# A two-helix minibinder against a Gp37 family protein

A phenylalanine sits on a loop beside a run of beta strands in our target, a Gp37 family protein from Stappiaceae. Around its ring gathered the greasy side chains of a 67-residue minibinder.

Target: MSVIQSIETQLIARLKRCLPSKFYVAGFPGNPEAFDPAKMRAAALVHYSGARYGEGNGMDLARQSRELRFTIVLYLGDLNGGAAAYPILDTMRQWLQNTALEGATPLKMMSERLTDQAAGQWEWQVDVSCVVASVAAEQSPARPRIPLTRFQEEG

Starting binder: GLKTKKDRDDFARSLRLLGFFIQLVADSYEDMSSNPGVSDEELEEYAKVQLKKAVAFYKAIVKKFFG

That phenylalanine is the target's F28. The binder's first helix lay across it and the strands, while the second reached the target's P32, F35, Y48 and Y53. Each round made one or two substitutions in the parent, the best design up to then. All structures and binding changes here were computed, and none was observed experimentally.

## Around the target's F28 and H47

Round 1 made L24->Y in the first helix, where the leucine rested against the target's F28 and H47. Predicted affinity decreased sharply. The variant could not be placed reliably on the target, perhaps because a long, rigid ring did not fit the leucine's space.

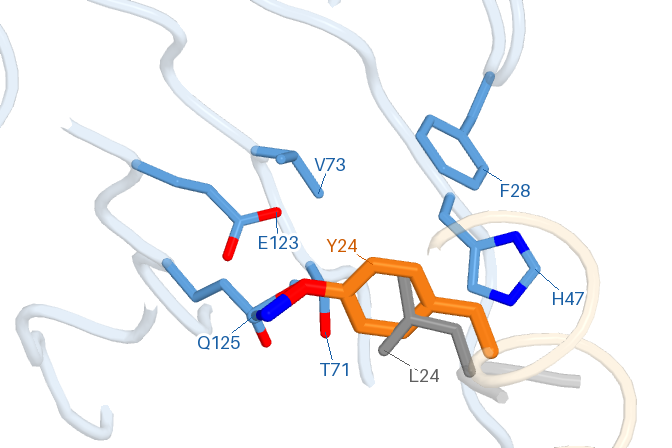
L24->Y near the target's F28, H47 and T71, with the old side chain gray, the new one orange and target residues blue. In every panel, a dashed line is a polar contact in that particular model; the discussion ignores those that don't recur across predictions.

Round 2 shortened a second-helix side chain that only grazed the target's H47, with Q50->N. This brought a large increase in predicted affinity, and the variant became the parent. The asparagine still only grazed H47, so its own contacts did not explain the gain. Elsewhere, the binder's R16, L17 and F20 newly met the target's A118, P29 and T115, respectively, while S14 stopped packing on target F35 and S28 lost its hydrogen bond to target H47. The binder may have settled a little differently.

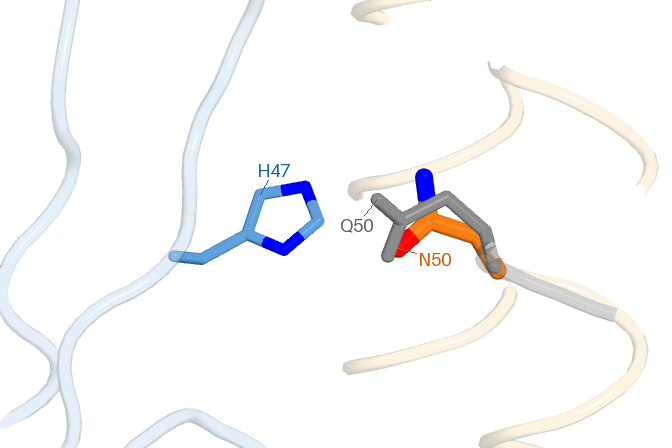
Q50->N beside the target's H47.

Round 3 paired F21->L with A56->G. The first-helix phenylalanine lay against the target's F28, P29 and H47, and the second-helix alanine against its P32. Predicted affinity decreased steeply. Leucine no longer reached H47, and glycine hardly met P32. Both substitutions removed nonpolar surface, and glycine also tends to loosen helices, so either could have contributed.

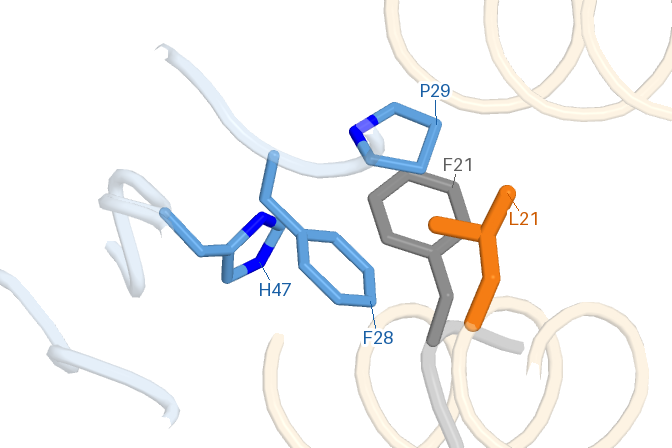
F21->L with the target's F28, P29 and H47.

In round 4, F21->L came with N35->D, at a binder loop position that leaned on the target's R52. The decrease in predicted affinity was large. Leucine again fell short of target H47, while aspartate traded the R52 contact for a hydrogen bond to the backbone of target Y53. The pairing left their separate effects unclear.

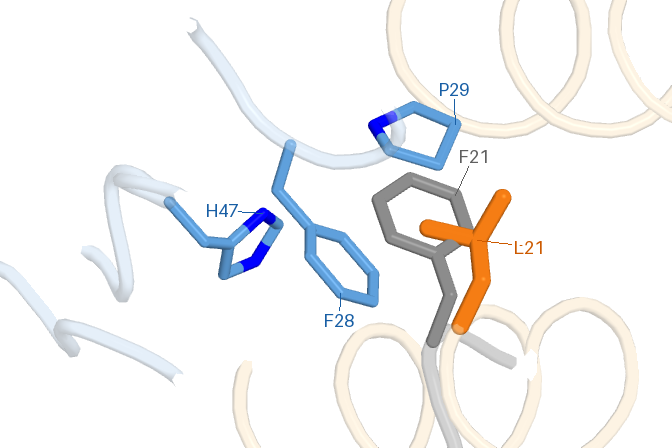
F21->L among the target's F28, P29 and H47.

## Along the strand from H47 to Y53

Round 5 combined Y46->I and K64->H in the second helix. The tyrosine hydrogen-bonded to the target's H47 and Y48 backbone and lay against Y48, while the lysine touched the target's F35 and P37. Predicted affinity decreased greatly. Histidine kept the lysine's partners, but isoleucine retained only the packing on Y48. Losing the tyrosine's hydrogen bonds was a plausible cause, though neither substitution was tested alone.

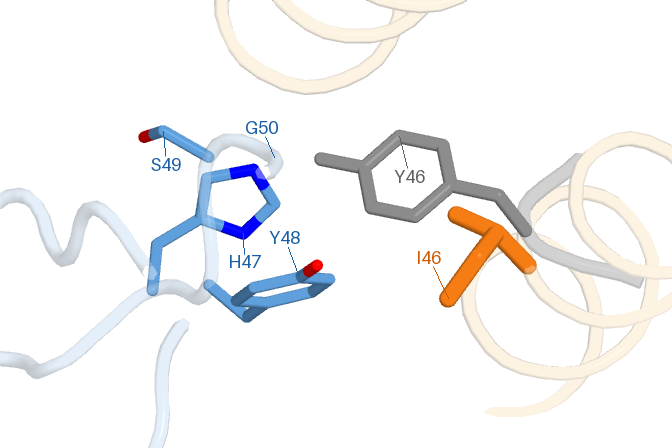
Y46->I beside the target's H47, Y48 and S49.

Round 6 tried N35->D by itself, replacing the asparagine that rested on the target's R52. Predicted affinity decreased. A negative charge near arginine might look attractive, yet no salt bridge formed. The aspartate bonded to the target's Y53 backbone instead, and binder R16 lost touch with target A118. In this parent, the exchange apparently did not pay.

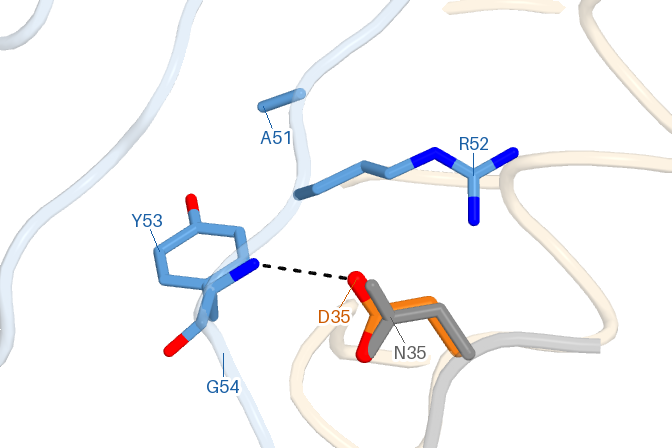
N35->D near the target's R52 and Y53.

## The middle of the binding face

Round 7 put tryptophans into the first helix with F21->W and S28->W. The phenylalanine covered the target's F28, P29 and H47, and the serine sat against target S49, hydrogen-bonding to its backbone. A steep decrease in predicted affinity followed, with no dependable bound structure. Crowding at either position was a possible reason.

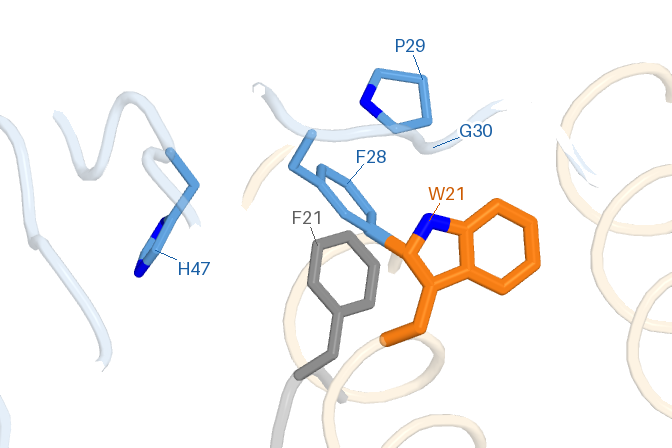
F21->W with the target's F28, P29 and H47.

Round 8 made F20->Y and L24->S. The binder's F20 touched the target's F28, V73, T115 and E123, and its L24 touched target F28, H47 and T71. Predicted affinity decreased heavily, and the binding position became uncertain. Both substitutions brought hydroxyls into a greasy patch, and serine also removed most of the leucine's bulk, which may have left a gap.

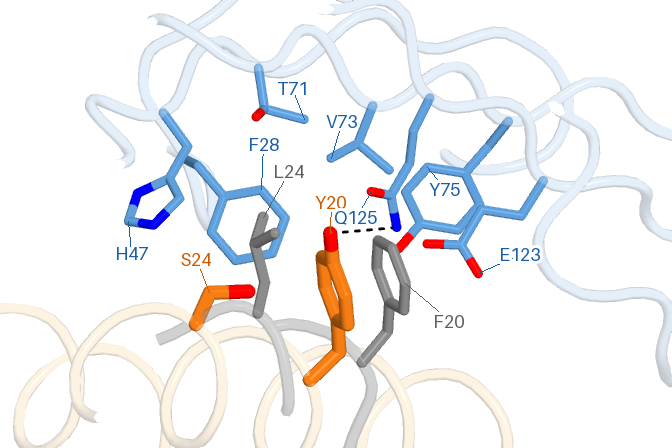
F20->Y and L24->S near the target's F28, H47, T71 and V73.

Round 9 changed the second helix with N50->Y and F57->E. The asparagine just brushed the target's H47, whereas the phenylalanine pressed on its P29 and F35. Predicted affinity showed a large decrease, and no convincing complex emerged. Glutamate is a poor chemical match for those nonpolar rings, but the bulky tyrosine could also have interfered.

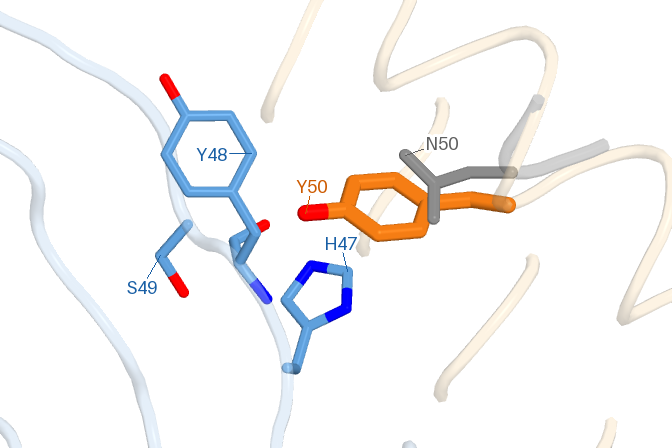
N50->Y near the target's H47, Y48 and S49, with the variant laid onto the parent's pose.

Round 10 isolated F21->L, at the ring spanning the target's F28, P29 and H47. Even alone, it decreased predicted affinity sharply. Leucine missed H47, and binder L24 lost contact with target T71. This substitution was therefore enough for a loss like those in rounds 3 and 4, probably because leucine lacks the reach and flat face of phenylalanine.

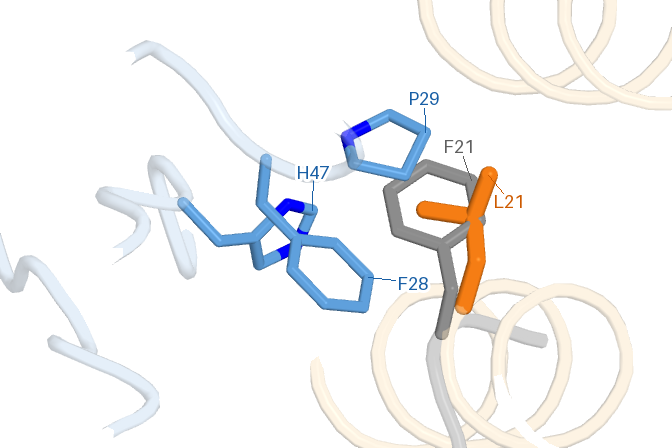
F21->L against the target's F28, P29 and H47.

## The two ends, near R41 and R52

Round 11 brought R13->K and V38->E. The first-helix arginine packed against and hydrogen-bonded to the target's Q121, but lay near the like-charged target R41. The loop valine rested on target Y53. Predicted affinity decreased greatly, and the variant had no trustworthy placement. Lysine kept the positive charge and glutamate put a charge in place of a nonpolar contact, but their effects could not be separated.

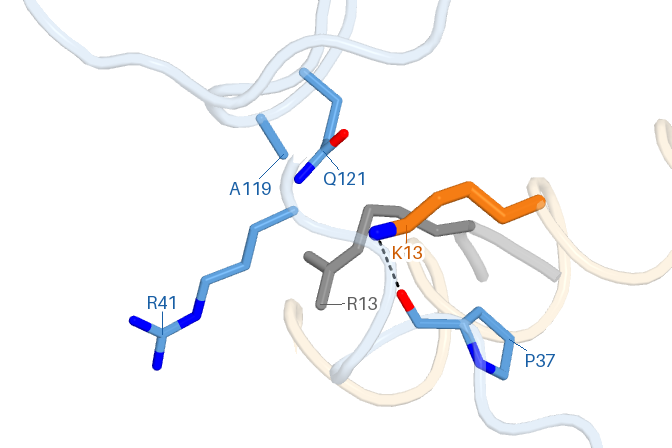
R13->K near the target's P37, R41 and Q121.

Round 12 replaced the same residues with R13->F and V38->T, again changing the arginine by the target's Q121 and R41 and the valine on its Y53. Predicted affinity increased, and both substitutions passed into the new parent. Phenylalanine nestled against the target's M40, R41, Y75 and Q121, while threonine only skimmed its A51 and Y53. Relief of charge repulsion and broader packing offered a likely explanation, although the threonine's share remained unknown.

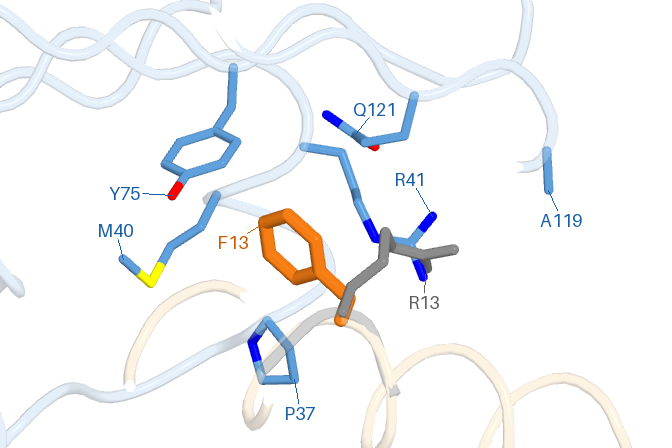
R13->F among the target's M40, R41, Y75 and Q121.

Round 13 joined D31->H to N50->M. The first-helix aspartate formed salt bridges with the target's R52 and R69, and the asparagine lightly touched its H47. The result was a decrease in predicted affinity. Histidine lay against R69 without either salt bridge, and methionine packed on H47, which binder F21 no longer reached. The lost charge pairing may have mattered, but so may the longer methionine.

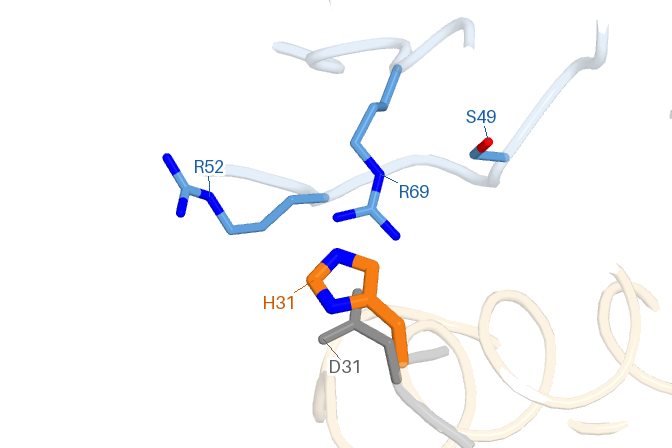
D31->H near the target's S49, R52 and R69.

Round 14 repeated N35->D in the new parent, where the asparagine still leaned on the target's R52. Predicted affinity was essentially unchanged, and the parent stayed. Aspartate found the target's Y53 backbone as before, but this time no contacts were lost elsewhere. Its cost seemed to depend on the surrounding design.

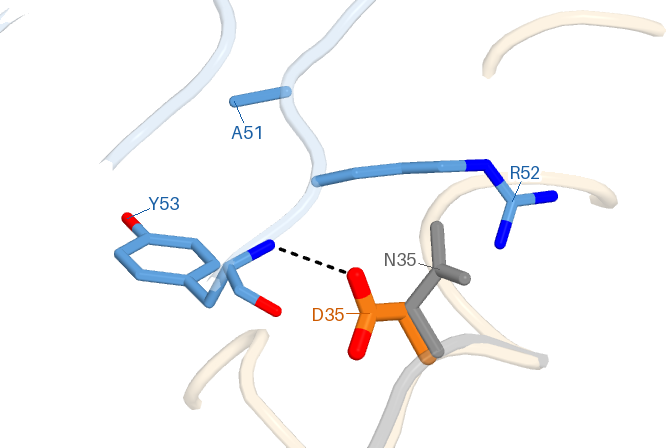
N35->D beside the target's A51, R52 and Y53.

## The F28 to P37 loop and its neighbors

Round 15 brought F21->L to this parent, whose phenylalanine also touched the target's F28, P29 and H47. Predicted affinity decreased, though less severely than in round 10. Leucine once more failed to reach H47, supporting the idea that this position benefits from a ring.

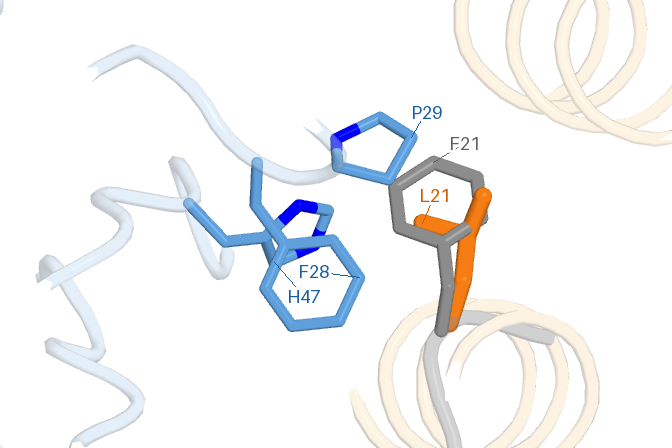
F21->L next to the target's F28, P29 and H47.

Round 16 made F13->Q and S14->Y. The phenylalanine sat among the target's M40, R41, Y75 and Q121, and the serine was at the fringe of its F35 and P37. Predicted affinity decreased by a wide margin. Glutamine touched target P37 and M40 and hydrogen-bonded to Q121, but gave up R41 and Y75. Tyrosine packed on F35 and P37 and bonded to the F35 backbone. Meanwhile, the binder's L17, F20 and F21 each lost a partner, suggesting that the new contacts came at the expense of the central fit.

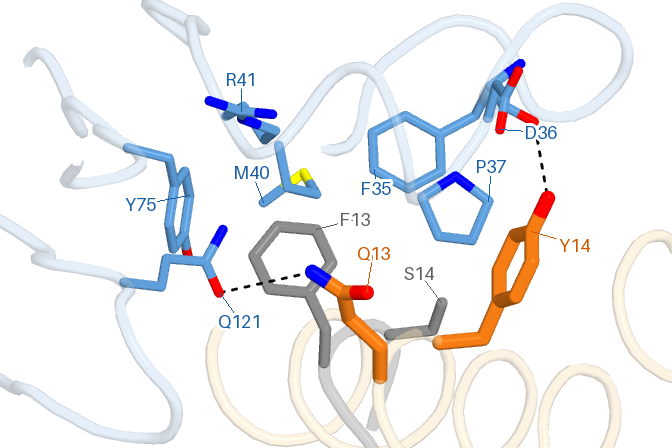
F13->Q and S14->Y near the target's F35, P37, M40, R41, Y75 and Q121.

Round 17 tested K64->R, where the binder's lysine lay along the target's F35 and P37. Predicted affinity held about level, and the substitution was not kept. Arginine retained F35 but left P37, so this edge position appeared to accept either long, positive side chain.

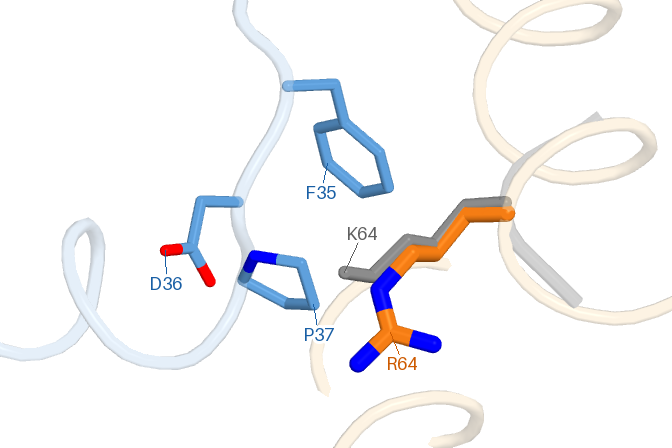
K64->R beside the target's F35, D36 and P37.

Round 18 made F20->Y alone, at the ring touching the target's F28, V73, T115 and E123. There was no appreciable change in predicted affinity, and the parent was retained. Tyrosine preserved that packing and added a hydrogen bond to target Q125, which perhaps just offset the cost of taking a hydroxyl away from water. This pointed toward L24->S as the trouble in round 8, although the parent had differed.

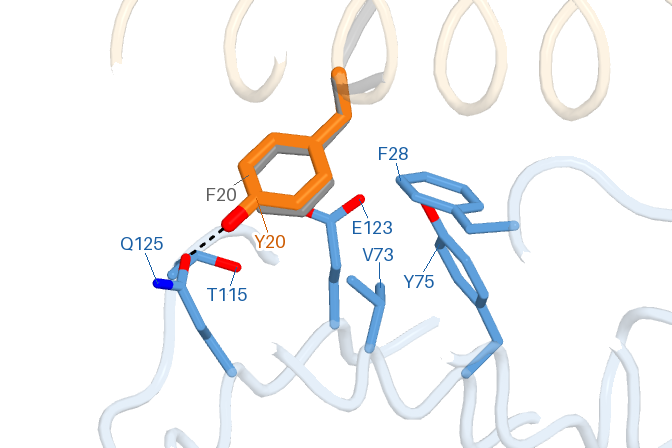
F20->Y among the target's F28, V73, T115, E123 and Q125.

## What this target wants

The best design came from round 12 and carried Q50->N, R13->F and V38->T. Its interface was modelled with confidence, and its predicted affinity was far above that of the starting binder.

Final binder: GLKTKKDRDDFAFSLRLLGFFIQLVADSYEDMSSNPGTSDEELEEYAKVNLKKAVAFYKAIVKKFFG

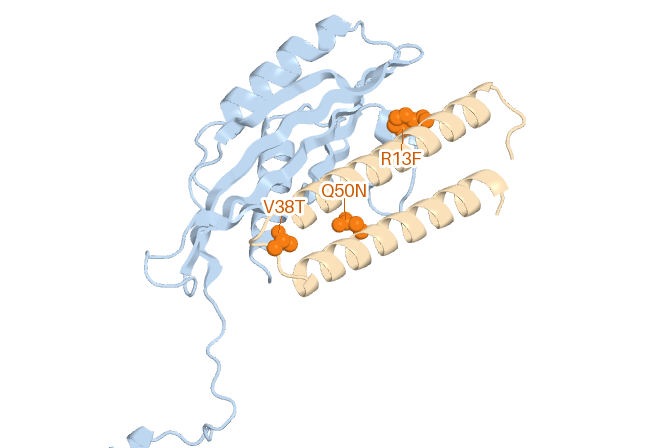
The final complex, with the target pale blue, the binder pale orange and side chains that differ from the start as orange spheres.

The predictions favored a close-fitting nonpolar center around the target's F28, built from the binder's L17, F20, F21 and L24. Position 21 did better with phenylalanine than leucine, position 20 accepted phenylalanine or tyrosine, and position 24 did better with leucine than tyrosine. Asparagine beat glutamine at binder position 50, for reasons the contacts left unclear.

Evidence from paired substitutions was less direct. It favored an uncharged ring at binder position 13 near the target's M40, R41 and Y75, and an acid at 31 facing its R52 and R69. It also favored keeping the binder's hydrogen-bonding Y46 by target H47 and Y48, and its F57 against target P29 and F35. Salt bridges from binder D10, R16 and E42 to target R41, D116 and R66, respectively, rounded out the modelled interface but were never varied.

The predictions argued against shrinking or overfilling the center, placing charges on nonpolar contacts, and assuming that an extra hydrogen bond would tighten binding.